A glycine, set in a helix beside an arginine and a turn away from two aromatic rings, marks the site on thymidylate kinase where a 63-residue minibinder is modelled. All structures and binding effects here come from computation, not experiment.

Target: MYVVFEGIDCVGKSTQISLLKEIYKDAIFTLEPGGTELGKHLREILLNKTHPINKRAELLLFLADRAQHFEEILKTNQNKLIISDRSFISGMAYAKDFENDLLFALNSFALENFFPQKIIFLKGDANLIQERLSQKELDSIEKRGIEYFLSVQDKLEKVLHFLKEKISVEILTLDAKESKEKLHQQIKEFLQ

Starting binder, the first lead: RTDKREGETLEQFAERIMRKARELLPPGSPELERFIAAADRAAAQGDELALMVLMGALLYLEQ

Backbone model:
């Protein structure tokens, strides 16, 4: 069963995945991008750019990482529970310069049409991010950073709505403000 | 994109944020100075989330 966690960086995905590692000892835990040896090199090129990279070239490099990750991790473990930290869904959300139909077709090719059966989406808000910051007062800089995170979350939601029309998938949307224990229990019930 | 890299210290992450801020903001501007101070403060406090929020603010400016 191919399961993915999606959400912006500050909503507690890693905490929930760590809790699942304690109970699903035989599950495959992976991540994208950079989940393979080739993928680590591709991630280095994309994150440590020594020269400008065209937007189409950047997309194609992310897709190359995804195709390798499918072949090495997803394809070979289809008979197991696979829990991935991010997926092609994050890839679509961050590729804002391209239409969802094109991105879906390219990812369908990279994945050989092997899509997640279940998606766990942790959703936050501005108050959650503010409460988790150490400083008691925010200026315009921090407010813009929070707006950036919320804009990425909106793109993730738009991609999820698009995908409900394209693939057979179950989506669990969780409020990241809930306790870690309550979130963990809801996730366990969803995975049954 | 907003994450600290594997093996990167919080001080190294803050330095990377400051370099990006210098690329995007006018030299000597009050906004650049506040950005540098905020990154320094977040690193000194061990506040990784604050550094991620500052990186998000820089990515917002690039949009």

Round 1 changes binder R to A at position 1, E to W at 31 and V to R at 53. Loop residue R1 meets target E58 and Y94, E31 in helix 2 pairs with target R144, and V53 in helix 3 lies against target E142, G145 and F149. Does the binder now attach better?

Result: No, it is predicted to attach far less well, with no reliable placement. Arginine may crowd the valine's space, though any of the changes could contribute.

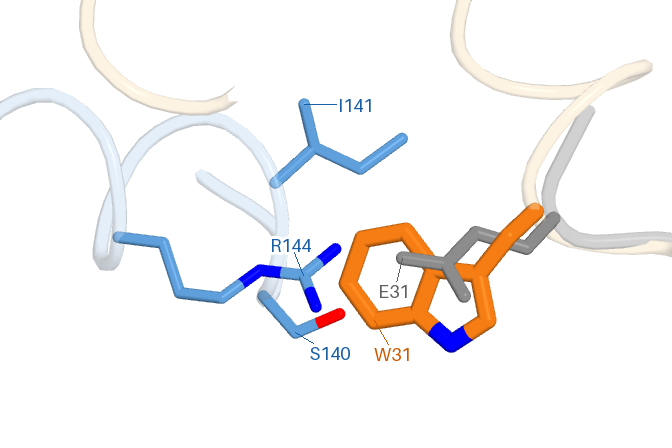
E to W at 31, overlaid on the earlier pose, with the old side chain gray, the new orange, and target I141 and R144 blue. The close-ups each come from a single predicted structure, whose polar contacts are dashed; some don't hold up in repeat predictions, and the text doesn't count them.

Round 2 changes R to S at position 1 and A to M at 50, in helix 3. R1 forms a salt bridge with target E58 and touches Y94; A50 only grazes target L133. Gain, loss or neutral?

Result: A predicted gain, and this becomes the current lead. M50 reaches target L133, Q135 and E142, while S1 brushes target D9. The longer methionine plausibly fills spare room, but neither change is tested alone.

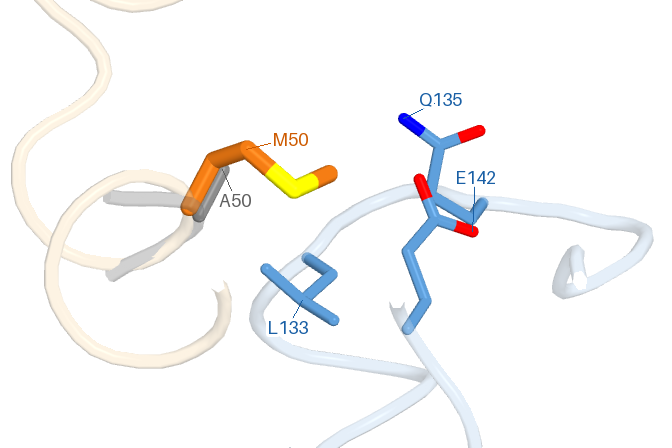
A to M at 50, with target L133, Q135 and E142.

Round 3 changes A to K at position 38, in helix 2, where alanine has no lasting target contact. Does this variant deserve priority?

Result: Yes, predicted binding rises, and the change is kept. K38 forms salt bridges with target D139 and E142 and lies along I141 and E142. Lysine seems to suit both the paired acids and the nonpolar surface beside them.

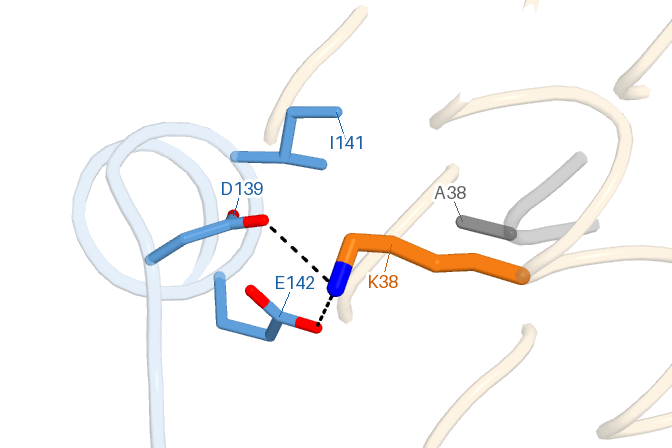
A to K at 38, with target D139, I141 and E142.

Round 4 changes G to K at position 56 and A to Q at 57, both in helix 3. G56 skims target R144, G145 and Y148; A57 rests on target I141 and R144. Tighter or looser than the current lead?

Result: Far looser by prediction, with no dependable bound arrangement. The helices probably approach too closely here for these two long side chains.

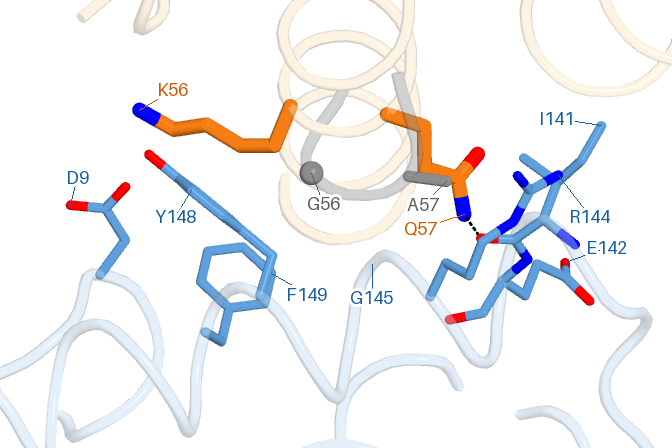
G to K at 56 and A to Q at 57, with target I141, R144, G145 and Y148.

Round 5 changes E to D at position 31, K to N at 38 and Q to T at 45, all in helix 2. On the target, E31 pairs with R144, K38 pairs with D139 and E142, and Q45 hydrogen-bonds to K136. Does attachment improve?

Result: No, modelled attachment is much weaker. D31 only brushes target I141, N38 hydrogen-bonds to target D139, and T45 loses steady contact. The vanished salt bridges are a likely cause.

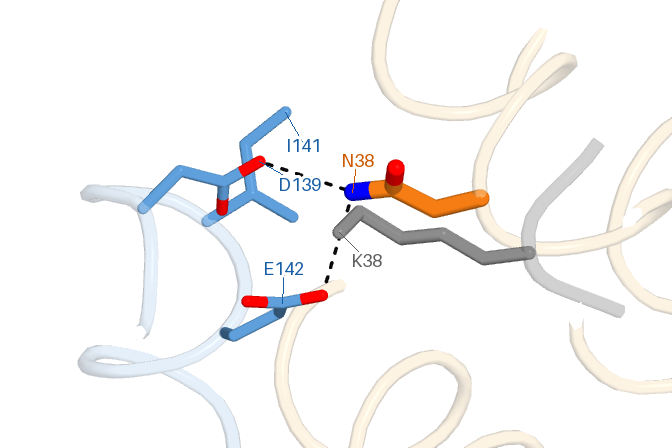
K to N at 38, with target D139, I141 and E142.

Round 6 changes D to A at position 3, M to R at 52 and A to E at 57. Loop residue D3 sits near the like charge of target D9, which M52 in helix 3 also touches; A57 meets target I141 and R144. Gain, loss or neutral?

Result: A large predicted loss. E57 gains a salt bridge to target R144, but the binder shifts, its E31 and R34 lose their bridges, and A3 and R52 scarcely reach target D9. Glutamate may crowd the interface and compete with binder E31.

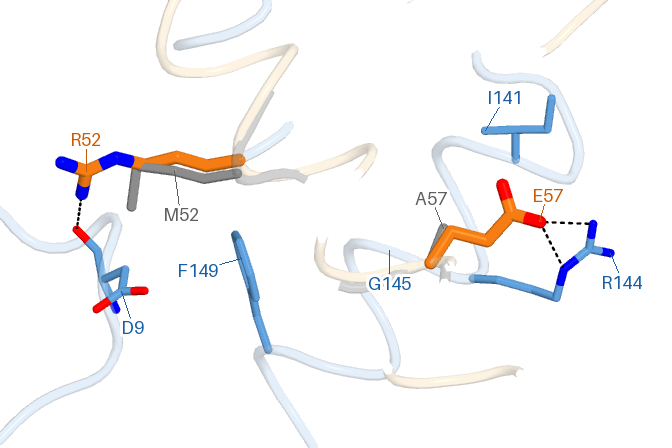
A to E at 57 and M to R at 52, with target D9, I141, R144 and F149.

Round 7 changes Y to F at position 60, in helix 3. The tyrosine lies against target R144, E147 and Y148 and hydrogen-bonds to E147. Is this one worth prioritizing?

Result: Not particularly; expected binding is about unchanged, and the lead stands. F60 keeps the same neighbours without the hydrogen bond, suggesting that the hydroxyl adds little.

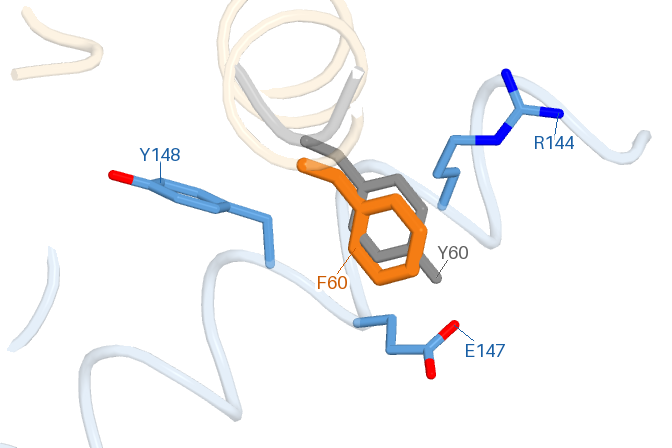
Y to F at 60, with target R144, E147 and Y148.

Round 8 changes R to E at position 5, D to A at 47 and Y to R at 60. In the binder's loops, R5 touches target L47 and N48, and D47 pairs with target K136; Y60 covers target R144, E147 and Y148. Tighter or looser?

Result: Neither; computed affinity roughly matches the lead, which stays. E5 grazes target L47, binder A47 has no steady partner, and R60 still meets target R144 and Y148. The lost polar contacts may be too exposed to water to matter much.

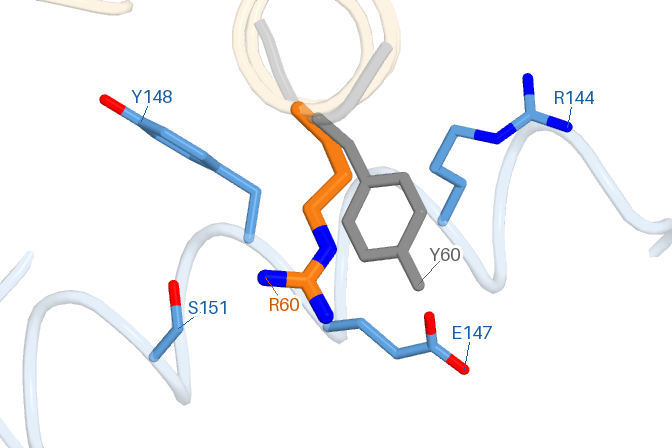
Y to R at 60, with target R144, E147 and Y148.

Round 9 changes T to D at position 2, M to R at 52 and G to A at 56. Loop residue T2 hydrogen-bonds to target D9 and touches Y148 and F149. M52 meets target D9, and G56 skims the helix around target G145. Does the binder attach better?

Result: No, it is predicted to attach about as before, so the lead holds. D2 only brushes target L47 and K49, R52 forms a salt bridge with target D9, and A56 nestles against target G145, Y148 and F149. Gains and losses may cancel.

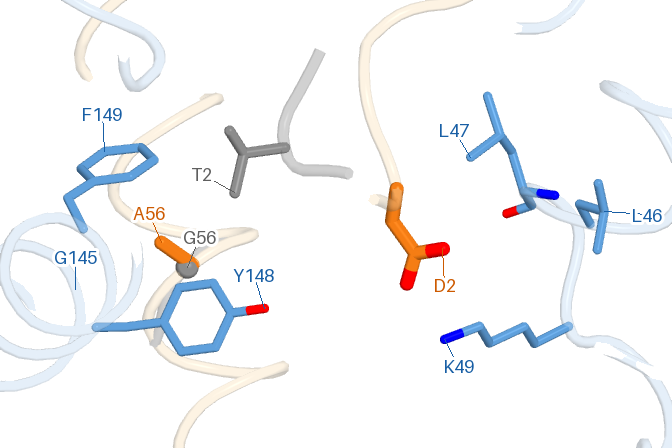
T to D at 2 and G to A at 56, with the old binder overlaid on the new pose, beside target L47, K49, G145 and Y148.

Round 10 changes D to F at position 47, G to M at 56 and L to F at 59. D47 pairs with target K136, G56 faces target G145, and L59 in helix 3 leans on target Y148. Gain, loss or neutral?

Result: A large computed loss, without a trustworthy placement. Bulk at 56 is a plausible cause, although the phenylalanines cannot be cleared.

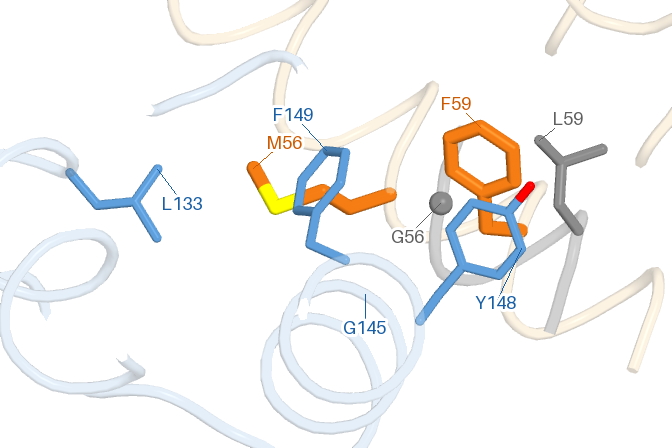
G to M at 56 and L to F at 59, overlaid on the earlier pose, with target G145, Y148 and F149.

Round 11 changes D to A at position 3 and, in helix 2, R to P at 34 and F to L at 35. On the target, D3 lies near D9, R34 pairs with D139, and F35 touches I141. Should this variant take priority?

Result: Yes, predicted binding rises, making it the current lead. A3 and A57 gain backbone hydrogen bonds with target D9 and R144 respectively; L35 keeps contact with target I141, which P34 grazes. Relief of charge repulsion at 3 may help, though it does not rescue round 6. The contacts explain no benefit from proline, which usually strains helices.

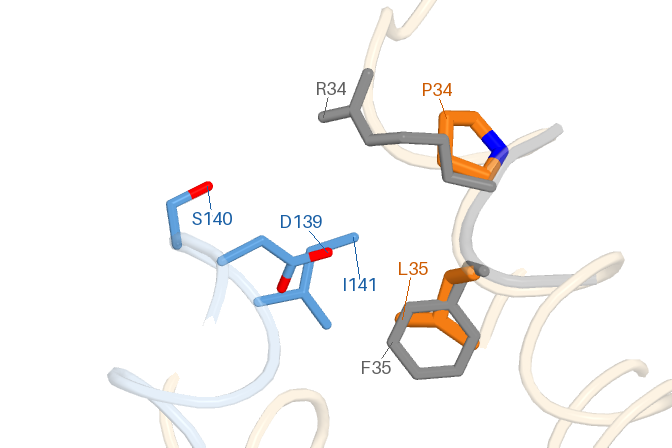
R to P at 34 and F to L at 35, with target D139, S140 and I141.

Round 12 changes K to M at position 38 and G to E at 56. K38 bridges target D139 and E142; G56 lightly touches target G145 and Y148. Tighter or looser?

Result: Much looser in the model, which finds no convincing placement. Losing the positive charge and forcing an acid into a narrow gap could both hurt.

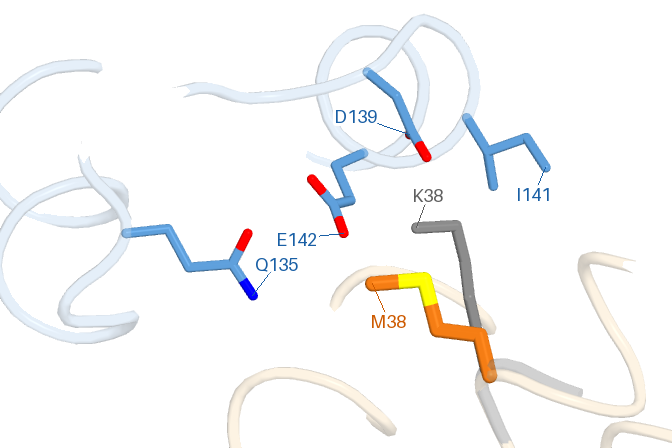
K to M at 38, overlaid on the earlier pose, with target D139, I141 and E142.

Round 13 changes E to M at position 31, M to R at 50 and V to S at 53. E31 pairs with target R144. M50 and V53 share target L133 and E142, with V53 also covering G145 and F149. Is attachment any better?

Result: No, it is predicted to be far worse. R50 hydrogen-bonds to the backbone of target L133 and pairs with E142, but M31 keeps only target I141, and S53 only target L133. The new bonds apparently cannot offset the lost packing and salt bridge.

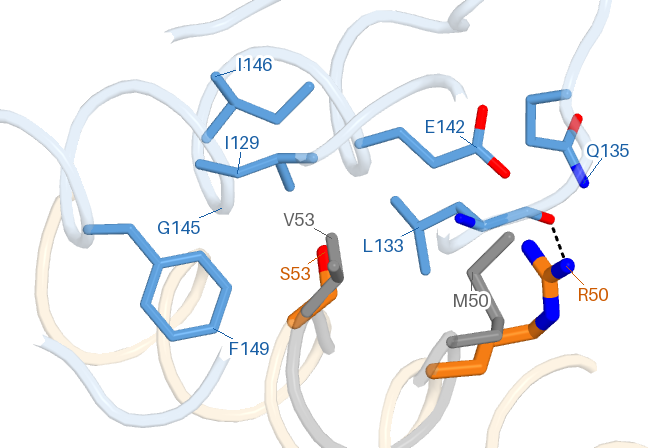
V to S at 53 and M to R at 50, with target L133, E142, G145 and F149.

Round 14 changes G to Q at position 56 and L to Q at 61, in helix 3. G56 skims target G145 and Y148; L61 rests against target R144. Gain, loss or neutral?

Result: A large predicted loss. Q56 presses against target G145, Y148 and F149, binder T2 loses both rings, and Q61 hardly reaches target R144. Burying a polar amide and displacing the threonine may outweigh the added contact.

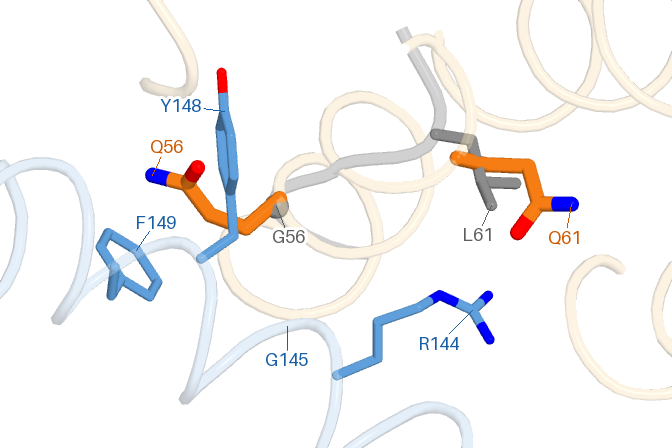
G to Q at 56 and L to Q at 61, with target R144, G145, Y148 and F149.

Round 15 changes R to V at position 5, where the arginine lies against target L47. Is there reason to prioritize it?

Result: No particular reason; modelled binding is about the same, and the lead is retained. V5 also meets target L47, so the charge seems dispensable.

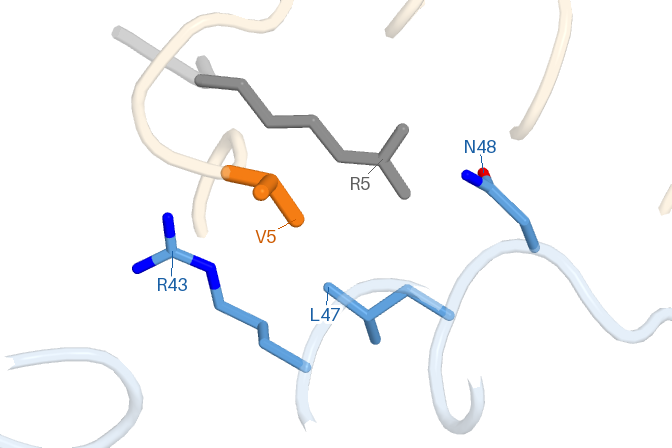
R to V at 5, with target R43, L47 and N48.

Round 16 changes R to F at position 5, P to F at 34 and K to M at 38. On the target, R5 touches L47, P34 grazes I141, and K38 bridges D139 and E142. Tighter or looser?

Result: Far looser, by prediction. The phenylalanines keep their predecessors' contacts, while M38 lies against target I141 and E142 without salt bridges. The missing charge is the likeliest cause, consistent with round 3.

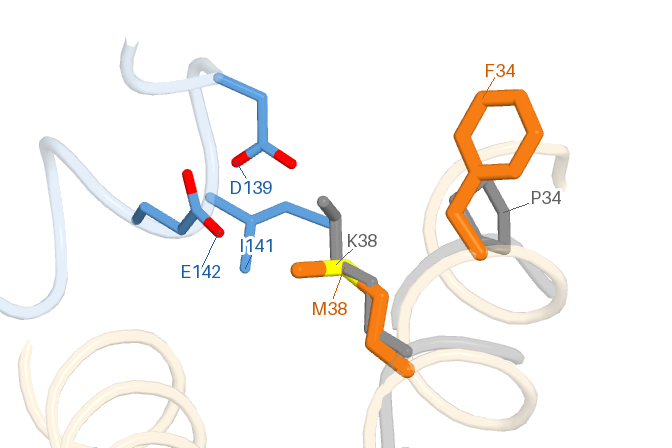
K to M at 38 and P to F at 34, with target D139, I141 and E142.

The best design comes from round 11 and is predicted to bind far better than the start, with a confidently modelled interface. It carries S1, A3, P34, L35, K38 and M50.

Final binder: STAKREGETLEQFAERIMRKARELLPPGSPELEPLIAKADRAAAQGDELMLMVLMGALLYLEQ

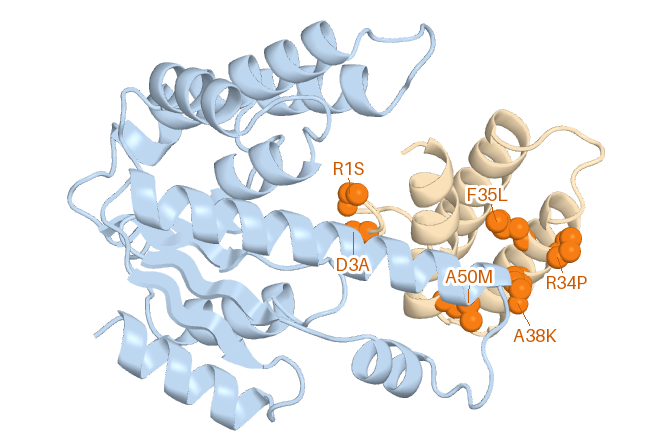
The final complex, with the target pale blue, the binder pale orange and side chains that differ from the start as orange spheres.

The predictions favor a binder helix fitted closely against target G145, with glycine or alanine at 56, alanine at 57 and a compact nonpolar valine at 53. Around these, binder L49 and M50 cover target L133, while L59, Y60 and L61 cover target Y148 and R144.

They also favor matched charges: lysine at 38 facing target D139 and E142, the only gain traced to a single change, and, less certainly, glutamate at 31 facing target R144 and an uncharged residue at 3 beside target D9. Positions 5 and 60 appear tolerant. On the evidence of combined changes, the things to avoid are long side chains at 56 or 57, polar or charged ones at 53, and loss of the positive charge at 38.